# Design review: a minibinder against a bacterial Smr domain-containing protein

The target is a bacterial Smr domain-containing protein.

Target sequence: MNEKSGDYFELPIDGILDLHTFSPKEVKTLIPDYIDACLEKNILNIRIIHGKGTGVLRTIVHSILKKHPSVQSFRLDPEPGSSWGATLVQLKKND

Starting binder sequence: SVTLTIDEVKKLAGLIDAAIKRFRKEAKASKAKAEGLKLVDKAQALYDKLVEMIGGYPAGGYTTDQDMDVIFDIVEIFNQIMAILAAAAQ

In silico complex, binder last:
């Protein structure tokens, strides 16, 4: 891992990934990269905010999660009235 | 890179088609009608391209990165439509 000089402009690795702040095209690399970064920090519970919208982005996110080897399970956020819609992700312990 | 099965892409195409129809109706009723309909027409053109691109795929096939780029371009337009219509509703 290369250390960058200067301040962190990068995405904070705190278990919350808000996709609304990124271009949709970034999602295909962003989600796997974010999962890897969380695993490095031993963060095993992630909340991905994708919105309720049209369901298109949500469907893509779920397809990525189904295929990722480090994902144990995922489900929609239990707050069904949420205006943004989110998915809760449980990552595997790698021990 | 993200690759989806053809069945997954057909499901997405169905969602996209439904969203375009809904957004067209909403844009026609909005104060932002002209801008909203322009974006809806742009999404429609990309949807038509997507349908053409996947129409020749064999059963059990997978998408390419180019197919996924078209889908993501549509998602970006949908985000723009939702923002414009939400602002117009205030």

All structures and binding effects described here are predicted by computation, and none has been measured.

## 1. I77T

Binder I77, in helix 3, has no stable contact with the target. Predicted affinity is essentially unchanged by threonine, and the starting design stays. T77 makes no lasting contact either, which probably explains the tolerance.

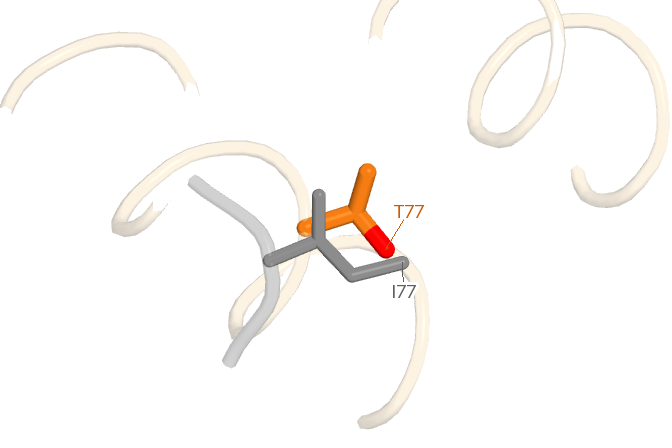
I77T, with the old side chain gray and the new one orange; target residues, blue in close-ups, are too distant to appear here. Throughout, dashed lines are the polar contacts of just the one model drawn; a bond that most other predictions lack is treated as absent in the text.

## 2. A19G

Binder A19, in helix 1, rests against target T54. The calculation favors glycine, and this mutant becomes the best design so far. G19 only grazes T54, while binder R22 gains a hydrogen bond to the backbone of target G53. Removing the methyl group may let the helix settle differently against this target loop.

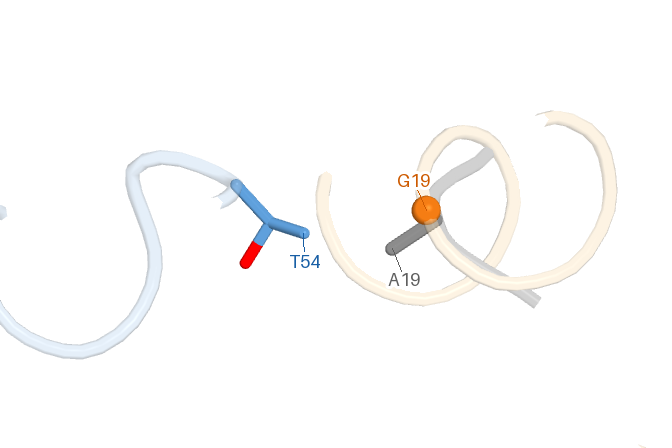
A19G beside target T54.

## 3. L12N

Binder L12, in helix 1, lies against target V56, T59 and I60. Asparagine is predicted to weaken binding and is not kept. N12 retains only T59, and binder I16 loses target V56. A polar amide seems poorly suited to this largely hydrophobic helix face.

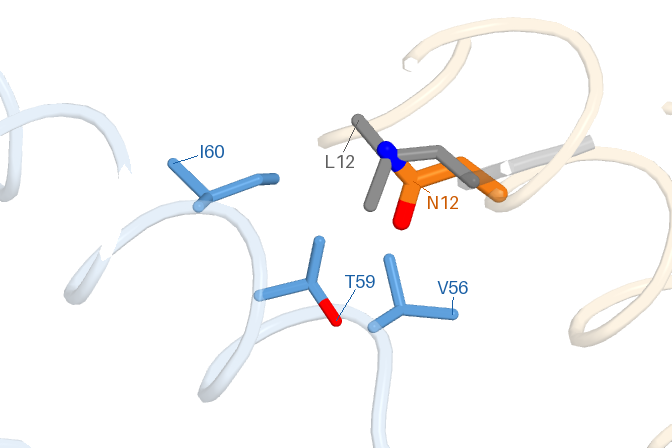
L12N with target V56, T59 and I60.

## 4. D73W

Binder D73, in helix 3, forms a salt bridge with target K25. With tryptophan, predicted affinity falls, so aspartate stays. W73 finds no steady partner, suggesting that the ring gives up a charge pair without adding useful packing.

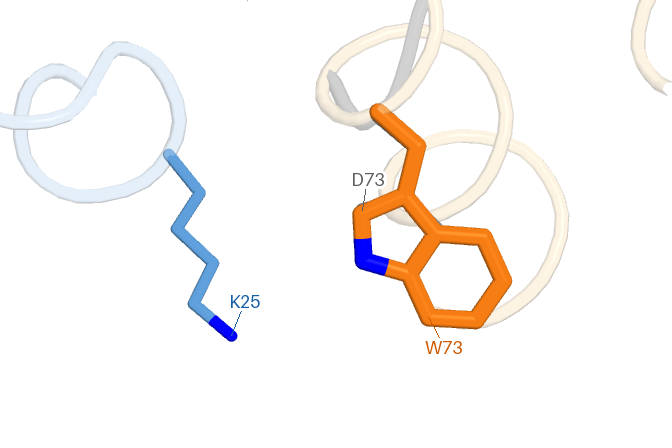
D73W near target K25.

## 5. L4F+R22E

Binder L4, in the N-terminal loop, only brushes target S63 and K67, while R22 in helix 1 hydrogen-bonds to the backbone of target G53. The modelled interface improves, and both substitutions are carried forward.

F4 nestles against target K28, I60 and S63, whereas E22 has no stable contact. The larger aromatic side chain plausibly fills space that leucine left open, although this mutant does not separate the two changes.

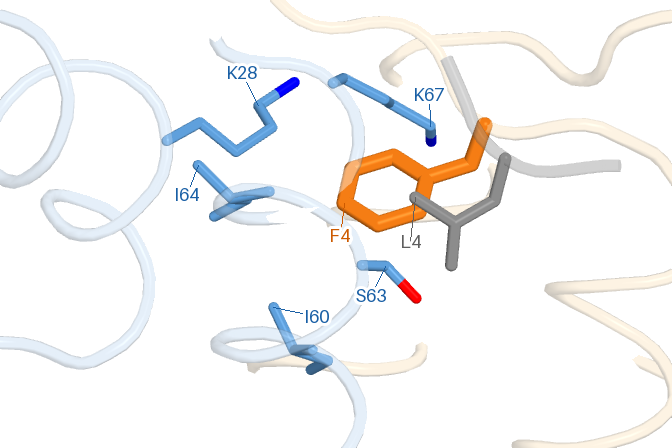
L4F among target K28, I60, S63, I64 and K67.

## 6. V2I+L15Y

Binder V2, in the N-terminal loop, touches target I64, and L15 in helix 1 covers target V56 and T59. The predicted effect is negative, and neither substitution is kept.

I2 reaches target P32, I64 and K67, while Y15 switches to target G55 and a hydrogen bond with R58. Binder T3 loses its backbone hydrogen bond to target K67, and binder E76 loses target P24. The new contacts may not repay the lost leucine packing, but either substitution could be responsible.

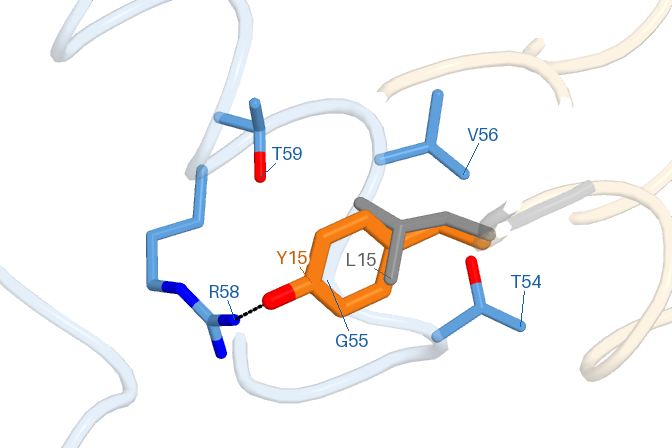
L15Y with target T54, G55, V56, R58 and T59.

## 7. F4L+K11E

Binder F4 sits against target K28, I60 and S63, and K11 in helix 1 leans on target T59. Predicted affinity falls sharply, so the best design so far stands. L4 merely skims target S63 and K67, and E11 makes no steady contact. Losing the aromatic packing is a likely cause, though K11E may contribute.

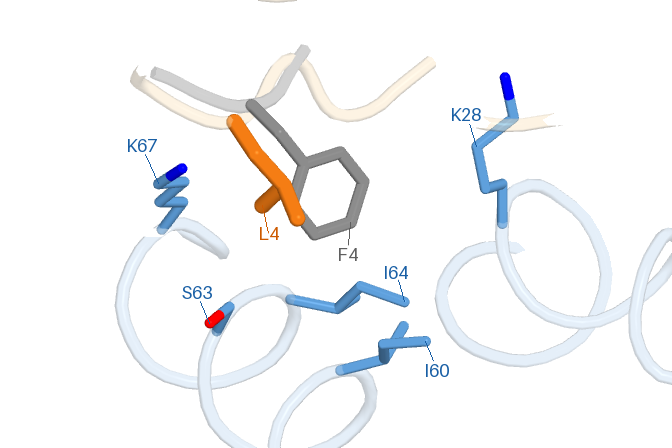
F4L with target K28, I60, S63, I64 and K67.

## 8. F4G+L12V

Binder F4 and L12 both touch target I60, with F4 also meeting target K28 and S63, and L12 meeting target V56 and T59. The pair is strongly disfavored by the calculation and is dropped.

G4 scarcely reaches target K67, and V12 keeps only T59. Binder I16 also loses target V56, and binder F72 loses target K28. Shrinking both side chains probably leaves the hydrophobic patch poorly covered.

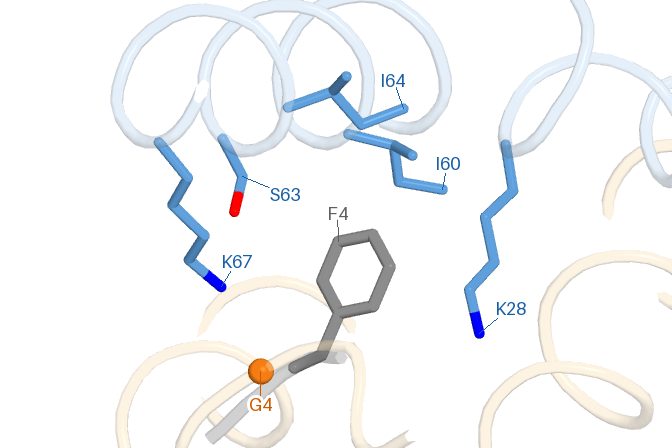
F4G facing target K28, I60, S63, I64 and K67.

## 9. E8S

Binder E8, in helix 1, makes a salt bridge with target K67. Serine is predicted to weaken binding greatly, so glutamate remains. S8 has only a glancing contact with target S63, and binder E76 loses target P24. A short, neutral side chain cannot replace the charge pair, which likely accounts for the loss.

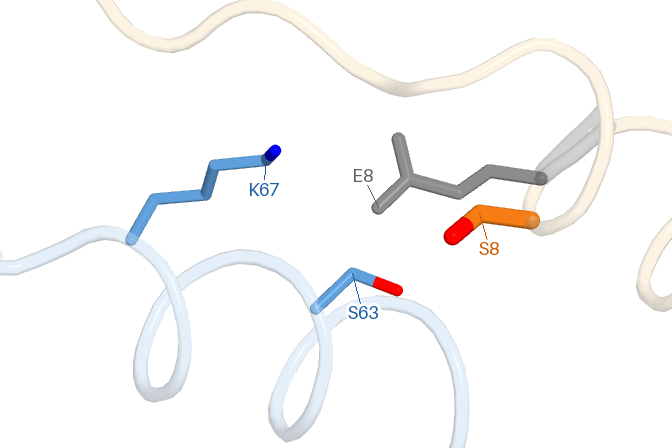
E8S with target S63 and K67.

## 10. V75F+E76Y

In binder helix 3, V75 contacts target P24 and V56, while E76 touches P24 and hydrogen-bonds to target S23. The modelled interface deteriorates markedly, and the mutant is set aside.

F75 keeps the valine's partners and adds target L57, but Y76 has no stable contact. Binder I16 and M82 lose target V56 and G53, respectively. Extra bulk may push neighboring side chains off the target, or the lost glutamate contacts may matter more.

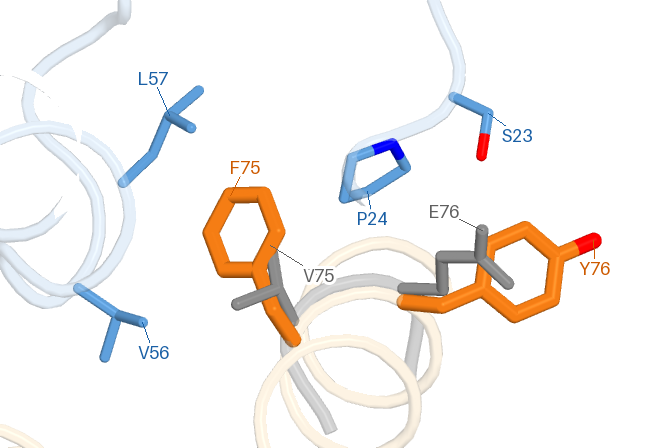
V75F+E76Y with target S23, P24, V56 and L57.

## 11. F4L+F23R

Binder F4 engages target K28, I60 and S63, while F23 in helix 1 rests on target T54. The predicted effect is strongly negative, and both phenylalanines stay. The calculation cannot place this mutant reliably, so its contacts are unknown. Removing aromatic packing at two separate sites may leave too little to hold the binder in position.

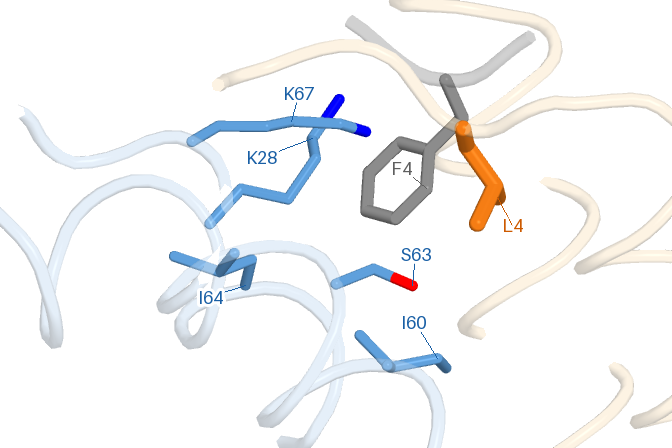
F4L, with the mutant laid onto the earlier design's pose, near target K28, I60, S63, I64 and K67.

## 12. V2L+F23V

Binder V2 touches target I64, and binder F23 touches target T54. The calculation disfavors this pair, and it is not adopted.

L2 spreads over target K28, I64 and K67, but V23 has no steady partner. The binder T3 hydrogen bond to target K67 and the binder E76 contact with target P24 disappear, as in mutant 6. The cost could come from losing the F23 ring, from a larger residue at position 2 shifting the loop, or from both.

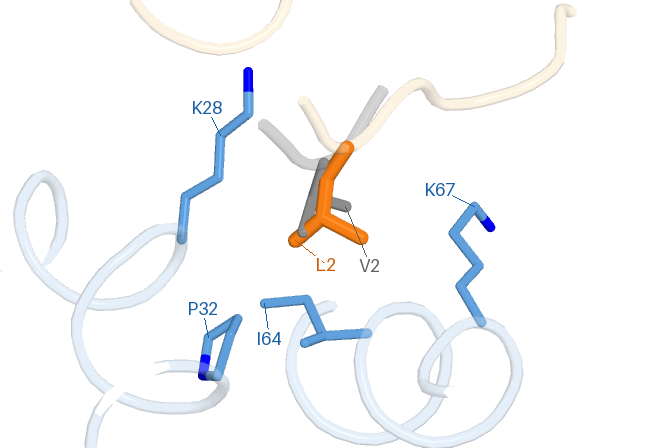
V2L with target K28, P32, I64 and K67.

## 13. K11E+K28L

Binder K11 contacts target T59, while the binder's own K28, also in helix 1, has no stable target contact. Predicted affinity holds about level, and the best design so far is retained.

E11 grazes T59, L28 stays unengaged, and binder E76 loses target P24. Unless K28L compensates, K11E costs little, which points to F4L as the main liability in mutant 7.

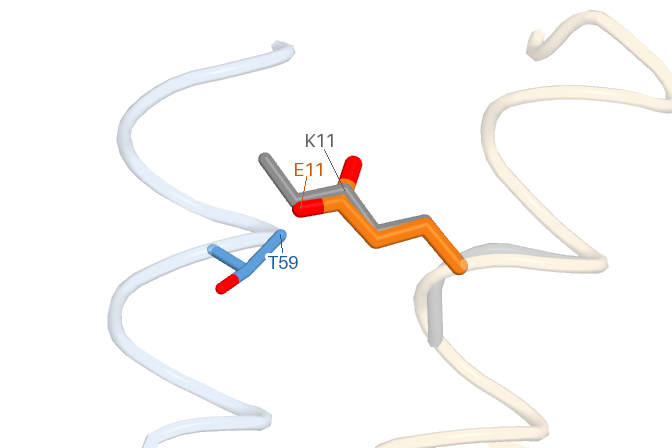
K11E beside target T59.

## 14. G61K

Binder G61 lies in a loop and has no steady contact with the target. Lysine is predicted to strengthen binding and is carried forward. K61 has no steady partner either, and binder T3 loses its backbone hydrogen bond to target K67. The contacts do not explain this gain.

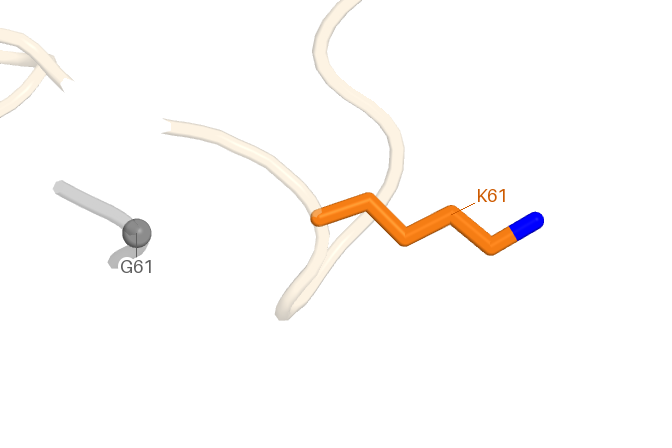
G61K, with the old binder laid onto the new pose and no target residue near enough to draw.

## 15. L15S

Binder L15 lies across target V56 and T59. Predicted affinity falls steeply with serine, so leucine stays. S15 hardly reaches V56, and binder M68 loses target I60, although binder T3 regains its hydrogen bond to target K67. Together with mutant 6, this suggests that position 15 needs a nonpolar side chain sized to cover V56 and T59.

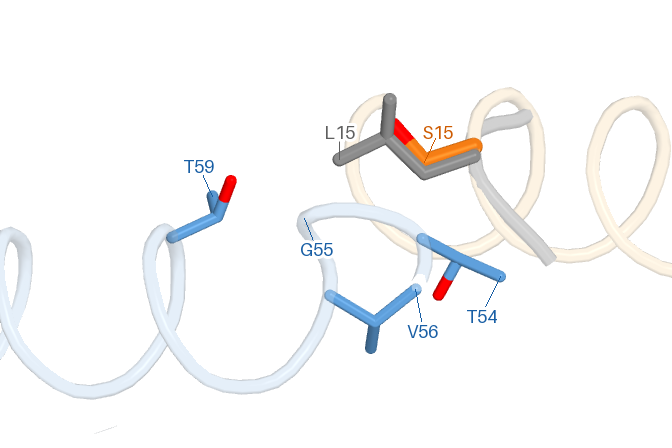
L15S with target T54, G55, V56 and T59.

## 16. I71Q

Binder I71, in helix 3, makes only light contact with target V56 and I60. Glutamine is heavily disfavored by the calculation and is not kept. No reliable bound arrangement emerges, so the reason is uncertain. I71 may support the binder's own hydrophobic packing beside the interface, where a polar amide would be costly.

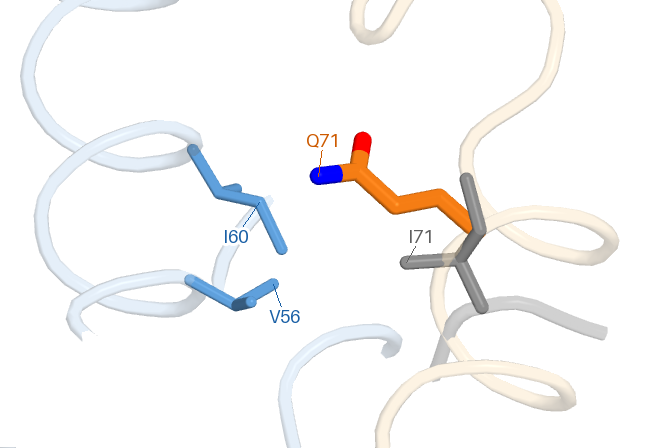
I71Q near target V56 and I60.

## The resulting design

The best design overall is mutant 14, which carries L4F+A19G+R22E+G61K. The calculation favors it over the start by a wide margin and models its interface with confidence.

Final binder sequence: SVTFTIDEVKKLAGLIDAGIKEFRKEAKASKAKAEGLKLVDKAQALYDKLVEMIGGYPAGKYTTDQDMDVIFDIVEIFNQIMAILAAAAQ

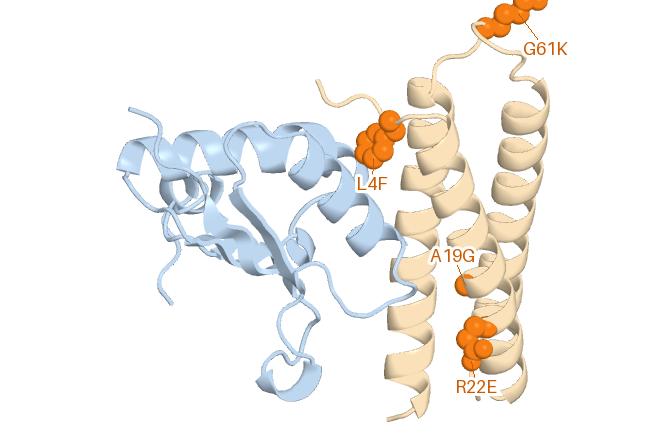
The final complex, with the target pale blue, the binder pale orange and side chains that differ from the start as orange spheres.

## What this target wants from a binder

The predictions favor close hydrophobic coverage of the target helix bearing V56, T59, I60 and I64. On the binder, that means an aromatic ring at position 4, leucines at 12 and 15, and a nonpolar I71 alongside. Binder F72 and V75 extend the packing to target P24, while binder F23, F78 and M82 cover the target loop at G53 and T54. Beside that loop, glycine is preferred to alanine at binder position 19.

Acidic partners for the target's lysines are also favored, particularly binder E8 for target K67 and binder D73 for target K25. Binder D65 pairs with target K28 in the final model, but its contribution is untested.

The predictions argue against shrinking the central hydrophobic residues, making them polar, or breaking the tested salt bridges. Larger side chains at binder positions 2 and 75 add contacts but appear only in disfavored double mutants, so extra contacts alone are a poor guide to predicted affinity.